Side-chain replacements in a minibinder against a Streptomyces TraR/DksA family regulator

The site on this TraR/DksA family transcriptional regulator from Streptomyces poses a mixed chemical problem. An acid-rich helix lies beside strands bearing arginines and aromatic rings, so a binder must accommodate both signs of charge while covering nonpolar surface. All structures and effects here are computed, not measured, with each effect obtained by comparing predicted interfaces.

Target sequence: MSVPAFRENRQLPAWADTVGPGWAALLEGLHRRLLELAPDYRIEVCERRLGGLRIWVAERFDADGEFDGHWMDAAARLTEAAERDSEQTCELCGRPGQPRFGGGRHGTWITALCDPCSADERRRSAPLPKAGEAGRLQGGPA

Starting binder sequence: MKVRKFKKDFRFIIRAFEFMMKKMKSPEERIRFLEELSGELFDLVSKGEKEDGIDVDEVFKDDEGGFQVYKYLELMIEEMEKAREKLKKEQ

Structure prediction before any mutation:
Amino acid sequence: MSVPAFRENRQLPAWADTVGPGWAALLEGLHRRLLELAPDYRIEVCERRLGGLRIWVAERFDADGEFDGHWMDAAARLTEAAERDSEQTCELCGRPGQPRFGGGRHGTWITALCDPCSADERRRSAPLPKAGEAGRLQGGPA
Amino acid sequence: MKVRKFKKDFRFIIRAFEFMMKKMKSPEERIRFLEELSGELFDLVSKGEKEDGIDVDEVFKDDEGGFQVYKYLELMIEEMEKAREKLKKEQ
Repeated sequence: MSVPAFRENRQLPAWADTVGPGWAALLEGLHRRLLELAPDYRIEVCERRLGGLRIWVAERFDADGEFDGHWMDAAARLTEAAERDSEQTCELCGRPGQPRFGGGRHGTWITALCDPCSADERRRSAPLPKAGEAGRLQGGPA
Repeated sequence: MKVRKFKKDFRFIIRAFEFMMKKMKSPEERIRFLEELSGELFDLVSKGEKEDGIDVDEVFKDDEGGFQVYKYLELMIEEMEKAREKLKKEQ
């Protein structure tokens, strides 16, 4: 069990390996803004889903133990902006991108990709070339 | 937190739907995308109602825009039907 992964308030740098490398700059920017709101903020969830980042900040409570709705609203505005930006940023390389169907493994669904990365993902997921393209015509899965 | 999470998840699904309406032109891709996305929305609604006690007809009542969650399921089904019909004509 790694001490940095548990010790440091579970902030966005500890979650960086759960997302595509192309979103690293988005996470760094969001981290800085969340630090400005609360230097001890914590992340509950940071994942990729449906062509974008999905980020949940842990709930905060004031000195009286009351839920801090104002802080959560401010944090939500920041995470939602980063989530929207991620939907236009290639998750693999960081260039401008867009959500694309069929870019994920194991039958998932939508990934945010630039054209070159999308083409690479489509090639990996496509059936083998038809026999005609390889000198023989044959239907069905290649 | 249950309501906030539900609303955020719903908005994320709707942004993906809005992307499809703008960008995907292929009937085959639309059908596959909408099958997956409507499944995601149905699962969200089912969990919200059955596990979290969320009244999905009322959850956005005080929000600007006043989203009607089931209307989006209907729109997704309608768009799937349009895509299926278009695919038949191309055959």

The 91-residue minibinder meets the target mainly through its first two helices. Each step is compared with the template, the best design up to that point. Binder residues discussed are numbered 40 or lower, and target residues 44 or higher.

Step 1 introduces p.Lys5Gln in the first helix, and the variant is predicted to bind better. Binder Lys5 rests on target Trp56 but lies close to the positive charge of Arg54. Neutral glutamine keeps the ring contact and probably relieves that repulsion. This variant becomes the template.

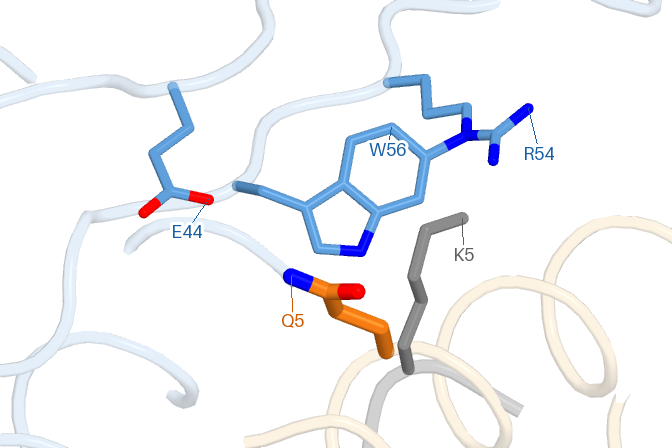
The p.Lys5Gln site, with the old side chain in gray, the new one in orange, and target Glu44, Arg54 and Trp56 in blue. Dashes in these pictures mark polar contacts in a single prediction; the text goes by what most predictions agree on, which may be fewer bonds.

In step 2, p.Arg4Tyr is expected to hurt. Both side chains lie against target Met72, but a salt bridge to Asp73 becomes a neutral hydrogen bond, plausibly a poor exchange in this setting. Binder Met20 also leaves target Pro99. The template is unchanged.

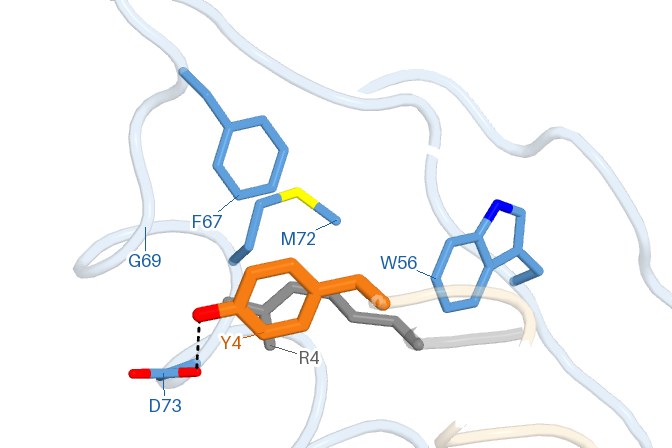
The p.Arg4Tyr replacement with target Trp56, Phe67, Met72 and Asp73.

Step 3 pairs p.Met24Gln with p.Glu40Lys and is predicted to bind far worse, with no reliable placement of the binder. In the template, loop residue Met24 covers target Phe101, while Glu40 in the second helix forms a salt bridge with Arg49. Either added polarity at the ring or charge reversal beside the arginine could be responsible. Neither replacement is kept.

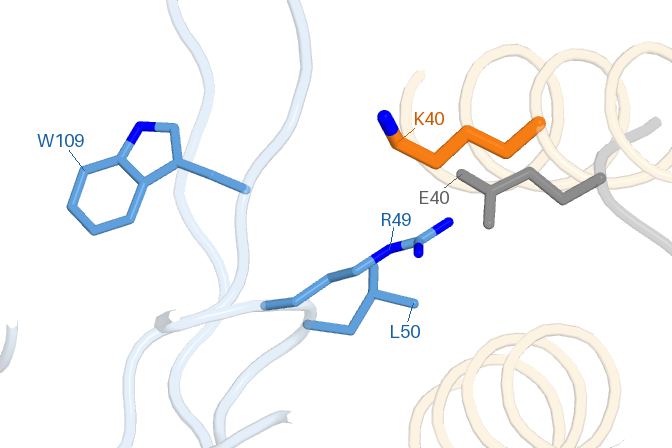
The p.Glu40Lys replacement with target Arg49, Leu50 and Trp109.

The combination of p.Lys2Asn and p.Arg32Leu, in step 4, is expected to help. Neither old side chain holds a steady target contact. Near the binder's amino terminus, Asn2 now hydrogen bonds to target Glu59, which Met1 ceases to touch, and in the second helix Leu32 brings a nonpolar surface to Phe101. Their contributions cannot be separated, and both enter the template.

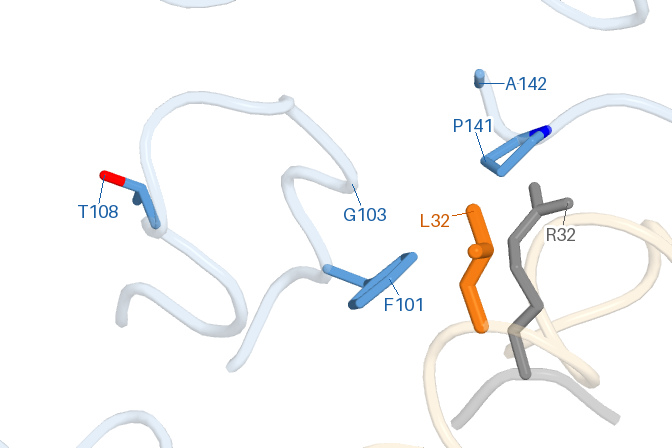
The p.Arg32Leu replacement with target Phe101, Gly103 and Thr108.

Step 5 makes p.Lys8Gln and p.Glu28Lys, which together are expected to hurt greatly. Binder Lys8, in the first helix, hydrogen bonds to target Thr79 and the Ile55 backbone, lies on Trp56 and pairs with Glu83. Gln8 merely grazes Trp56. Position 28 has no steady contact in either form, which casts suspicion on position 8. The template stands.

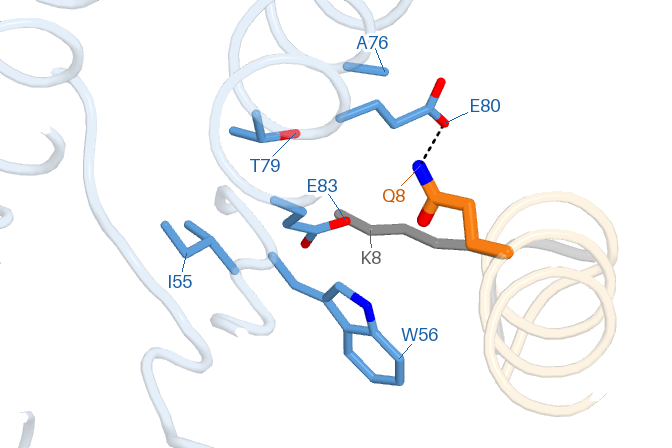
The p.Lys8Gln replacement with target Ile55, Trp56, Thr79 and Glu83.

Step 6 tests p.Lys8Gln alone, and predicted binding is again much worse. The binder shifts, and Gln8 holds a hydrogen bond to target Glu80 in place of the lysine's network linking strand and helix. This replacement is therefore sufficient for a large loss in the present template, which retains Lys8.

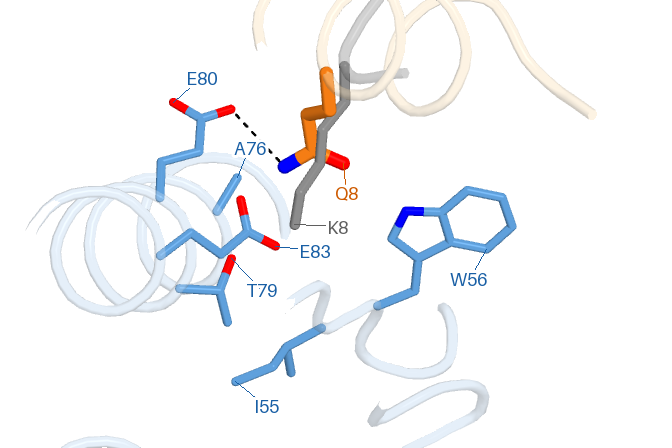
The p.Lys8Gln replacement with target Thr79, Glu80 and Glu83.

With p.Ser26Trp and p.Phe33Leu, step 7 is predicted to bind much worse and yields no dependable complex. Loop residue Ser26 has no steady partner, whereas Phe33 in the second helix packs against target Phe101 and Ile110. Leucine may fill that space less well, although the bulky tryptophan could also interfere. Both are dropped.

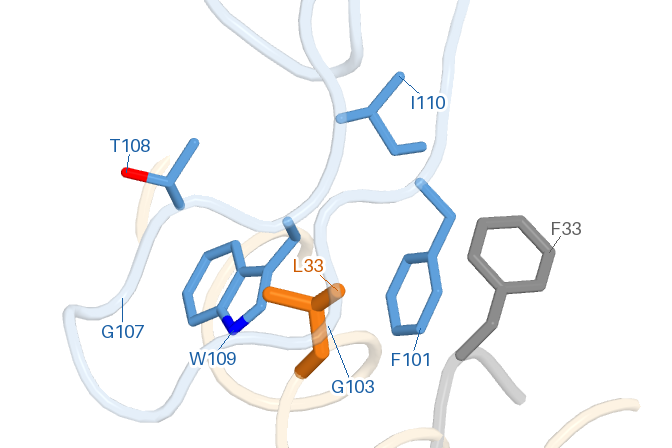
The p.Phe33Leu variant laid onto the earlier design's pose, with target Phe101, Trp109 and Ile110.

Step 8 combines p.Gln5Met, p.Glu28Gln, p.Glu29Arg and p.Glu40Val, and the set is expected to hurt severely. Met5 stays on target Trp56, Gln28 remains unengaged, and Arg29 exchanges packing on Phe101 for a hydrogen bond to its backbone. Val40 cannot form the salt bridge to Arg49, and binder Asn2 loses Glu59. These lost polar contacts are plausible causes, and the template is retained.

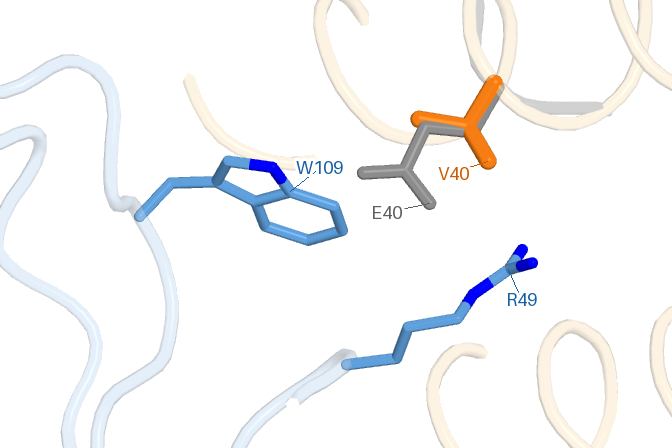
The p.Glu40Val site with target Arg49 and Trp109, the old binder laid onto the new pose.

The single replacement p.Met24Val, step 9, is predicted to bind worse. Valine still touches target Phe101, but binder Met20 loses Pro99 and Arg100, and Leu32 loses Phe101. The shorter, branched side chain may alter how its neighbors settle on this patch. Met24 stays in the template.

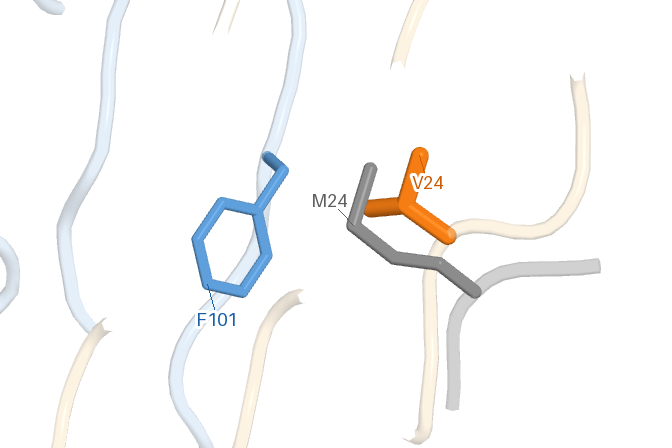
The p.Met24Val replacement with target Phe101.

Step 10 joins p.Gln5Met, p.Lys8Arg, p.Phe33Ile and p.Glu40Asp, and predicted binding is far worse. No trustworthy pose emerges, so the new contacts are unknown. The replacements preserve charge, yet they change shape or reach at the contacts with target Trp56, Glu83, Phe101 and Arg49 all at once. None is adopted.

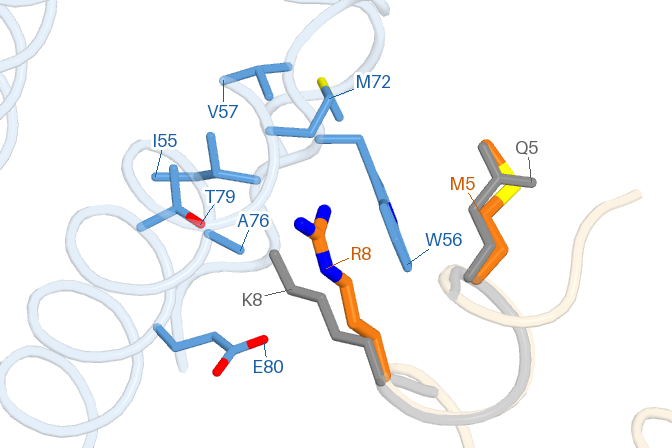
The p.Lys8Arg and p.Gln5Met replacements laid onto the earlier design's pose, with target Ile55, Trp56, Met72 and Thr79.

Step 11 applies p.Arg4Tyr to the current template, where it is again expected to hurt. Tyr4 lies on target Met72 and Ala76, but the Asp73 salt bridge is gone and the binder moves. Its Arg15 no longer packs against Glu87, nor Phe19 against Gln98. The ring apparently fails to offset these losses, and Arg4 is kept.

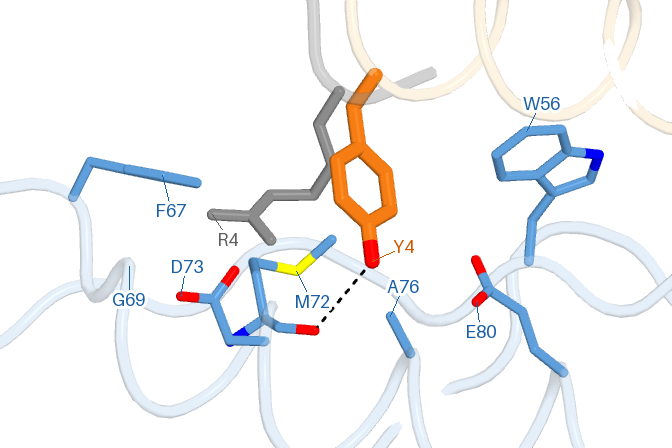
The p.Arg4Tyr replacement with target Met72, Asp73 and Ala76.

In step 12, p.Lys8Trp with p.Met24Val is predicted to bind much worse. Trp8 spreads over target Arg54, Ile55 and Trp56 and hydrogen bonds to Glu83, but lacks the salt bridge and the bonds to Thr79 and the Ile55 backbone. Broader packing seems a poor substitute, although Val24, still on Phe101, is itself unfavorable in this template. The pair is discarded.

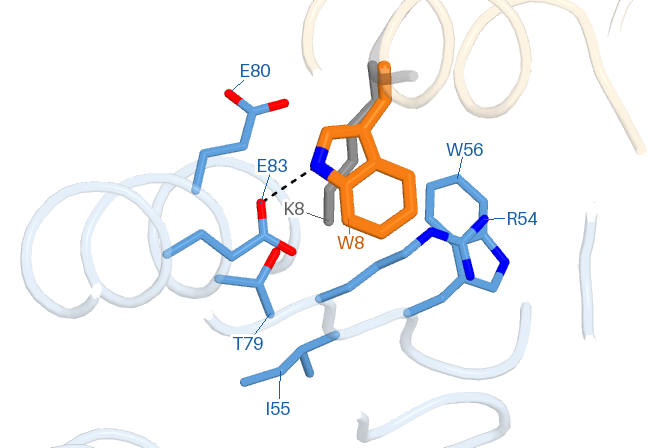
The p.Lys8Trp replacement with target Arg54, Ile55, Trp56 and Glu83.

Step 13 brings together p.Arg4Tyr, p.Lys8Gln, p.Phe12Ala and p.Glu29Gln, and the variant is predicted to bind better. Tyr4 now packs among target Trp56, Phe67 and Met72 and hydrogen bonds to Asp73. Gln8 hydrogen bonds to the Ile55 backbone, Thr79 and Glu83, recovering much of the lysine's network. Ala12 touches Arg54 in place of the phenylalanine's contacts with Arg49, Leu50 and Gly52, while Gln29 stays on Phe101.

Tyr4 and Gln8 are each unfavorable alone, so context matters. Removing the ring at position 12 may let the first helix seat differently, though no variant isolates this. All four replacements pass into the template.

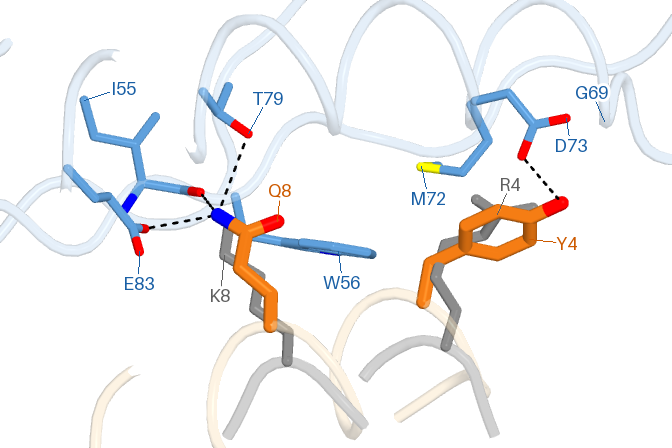
The p.Lys8Gln and p.Arg4Tyr replacements with target Ile55, Trp56, Met72, Asp73, Thr79 and Glu83.

For step 14, p.Asp9Ala, p.Phe19Ala, p.Met24Val and p.Glu36Met are together expected to help. Ala9 gives up a salt bridge with target Arg49, and Ala19 gives up packing on Gln98 and Pro99. Val24 remains on Phe101, and Met36 brushes Thr108, Trp109 and Ile110. These local changes do not explain the gain. Elsewhere, binder Gln5 trades its hydrogen bond to Trp56 for bonds to Glu44 and the Val57 backbone, which may contribute. The whole set is carried forward.

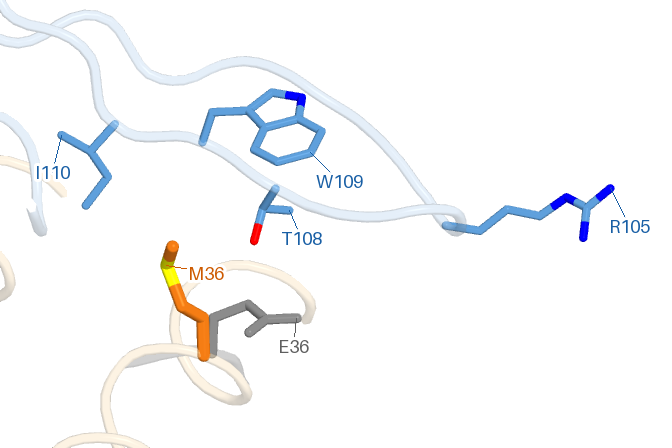
The p.Glu36Met replacement with target Thr108, Trp109 and Ile110.

Step 15 comprises p.Met1Leu, p.Gln5Arg, p.Ile13Met and p.Ala19Asp, with much worse binding predicted. Leu1 moves from target Trp56 to Glu59, Phe67 and Met72, and Met13 gains packing on Leu50. However, Arg5 loses the hydrogen bond to Glu44, binder Asn2 loses Glu59, and Asp19 puts a charge beside nonpolar Pro99. Any of these losses or mismatches could outweigh the added packing, and the template is unchanged.

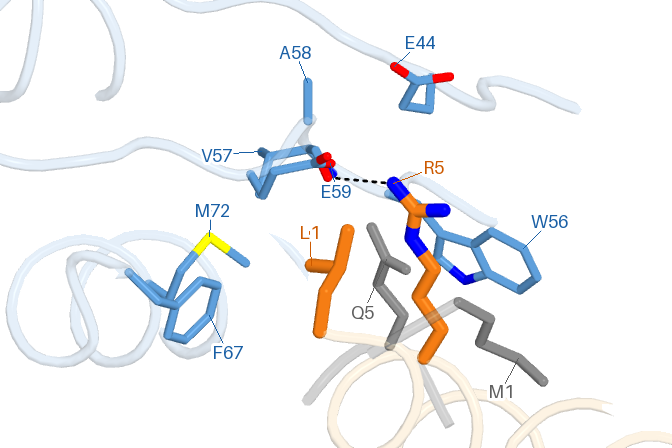
The p.Gln5Arg and p.Met1Leu replacements with target Glu44, Trp56, Val57, Glu59 and Phe67.

Step 16 introduces p.Tyr4Trp, p.Ala16Lys, p.Ala19Arg and p.Val24Ser and is expected to hurt greatly. Trp4 stays on target Phe67 and Met72, and Lys16 and Arg19 both form salt bridges with Glu87. The binder shifts, however: Ser24 no longer holds Phe101, and Gln5 loses Glu44 and Val57. The new ion pairs may come at the expense of the earlier fit. None of the four is retained.

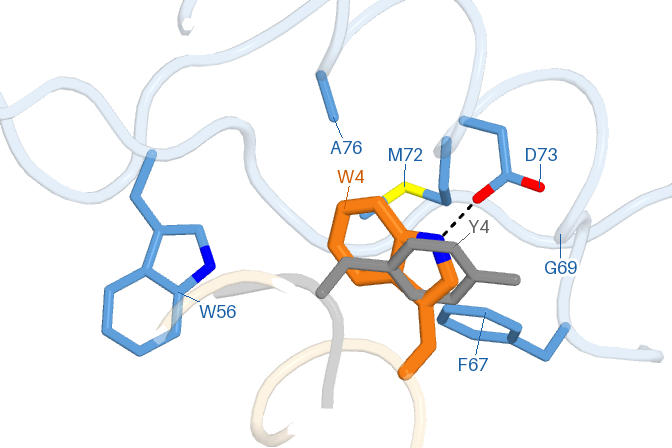
The p.Tyr4Trp replacement with target Phe67, Met72, Asp73 and Ala76.

The pair p.Gln8Gly and p.Arg15Lys, step 17, is predicted to bind far worse. Glycine removes the hydrogen-bonding side chain at position 8 and may destabilize the first helix. Arg15 pairs with target Glu80, Glu83 and Glu87 despite nearby Arg54 and Arg84, whereas Lys15 pairs only with Glu87, perhaps because it lacks the broad guanidinium group. Either loss could matter, and the template stands.

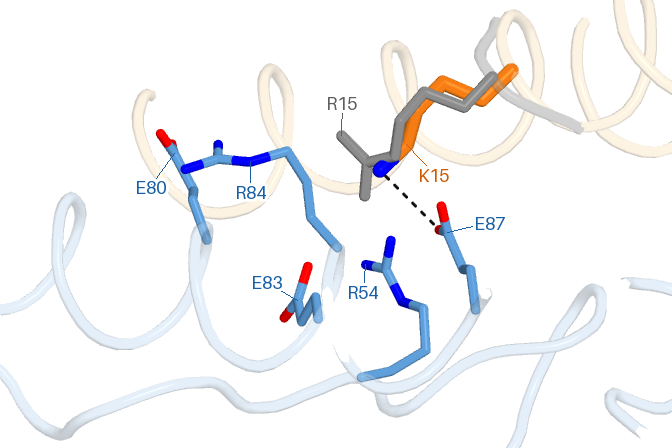
The p.Arg15Lys replacement with target Arg54, Glu80, Glu83, Arg84 and Glu87.

In step 18, p.Ala12Tyr and p.Ala19Lys are expected to hurt substantially. Tyr12 packs widely and hydrogen bonds to the backbone of target Arg49, Gly52 and Leu53, and Lys19 pairs with Glu87. Meanwhile, binder Arg15 loses its salt bridge to Glu80 and Gln5 leaves Met72. The larger residues may disturb the seating of the helix despite their added contacts. Both alanines are kept.

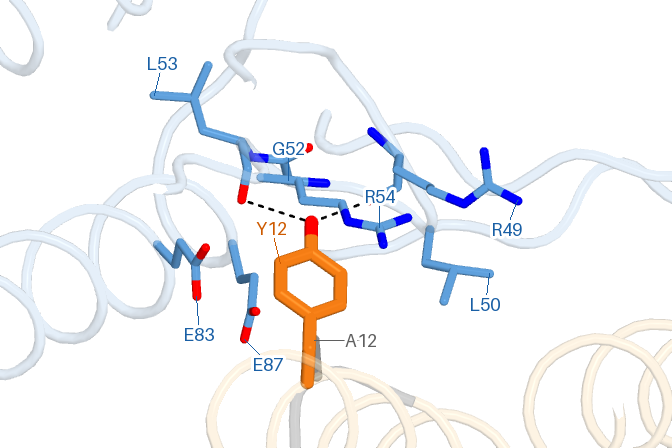
The p.Ala12Tyr replacement with target Arg49, Leu50, Gly52, Leu53 and Arg54.

Step 19 combines p.Arg11Tyr, p.Ala16Leu, p.Leu32Met and p.Phe33Leu, and the variant is predicted to bind far worse, with its position on the target unresolved. It removes the partner of target Glu80 at position 11, enlarges position 16 near Leu50, and reshapes the pair covering Phe101, Gly104, Thr108 and Ile110. No single cause can be assigned, and the template is retained.

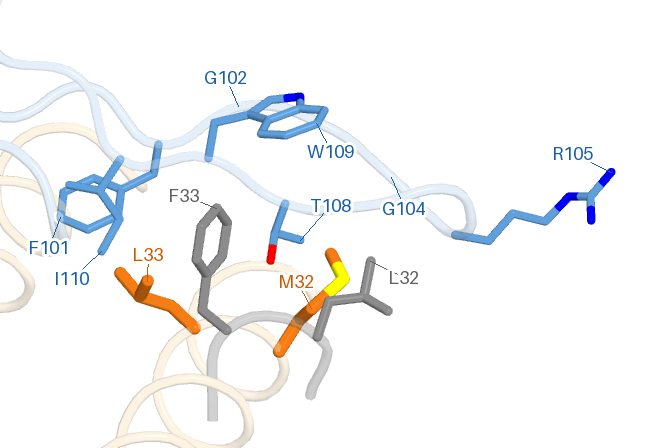
The p.Phe33Leu and p.Leu32Met replacements laid onto the earlier design's pose, with target Phe101, Gly104, Thr108 and Ile110.

The best design overall is that of step 14, which accumulates the replacements of steps 1, 4, 13 and 14. It has a confidently modelled interface and is predicted to bind far better than the starting design.

Final binder sequence: MNVYQFKQAFRAIIRAFEAMMKKVKSPEQRILFLEMLSGELFDLVSKGEKEDGIDVDEVFKDDEGGFQVYKYLELMIEEMEKAREKLKKEQ

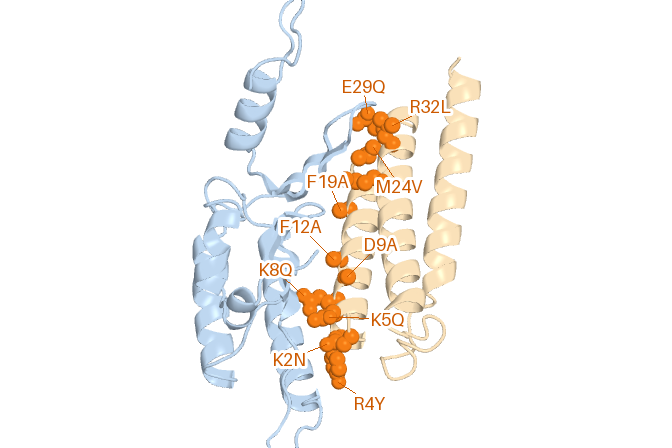
The whole final complex, with the target in pale blue, the binder in pale orange, and side chains that differ from the start as orange spheres.

For this target, the predictions favor a first helix that links the strands to the acidic helix. Neutral hydrogen-bonding side chains suit binder positions 2, 5 and 8, reaching target Glu59, Glu44, Thr79, Glu83 and the strand backbone, while Arg11 and Arg15 meet the glutamates. Tyrosine at position 4 covers Phe67 and Met72, but it and Gln8 are favored only together in designs that also carry alanine at position 12. Without that context, arginine at 4 and lysine at 8 fare better.

Around target Phe101 and Thr108, the predictions favor nonpolar residues at binder positions 20, 24 and 32 and phenylalanine at 33, with Glu40 facing Arg49. Every variant that alters Phe33 or Glu40 fares much worse, although neither is tested alone. On similarly combined evidence, the features to avoid are positive charge at position 5, glycine at 8, renewed bulk at 12, charge at 19 and polar residues at 24. Added contacts that displace the existing polar network are generally not expected to help.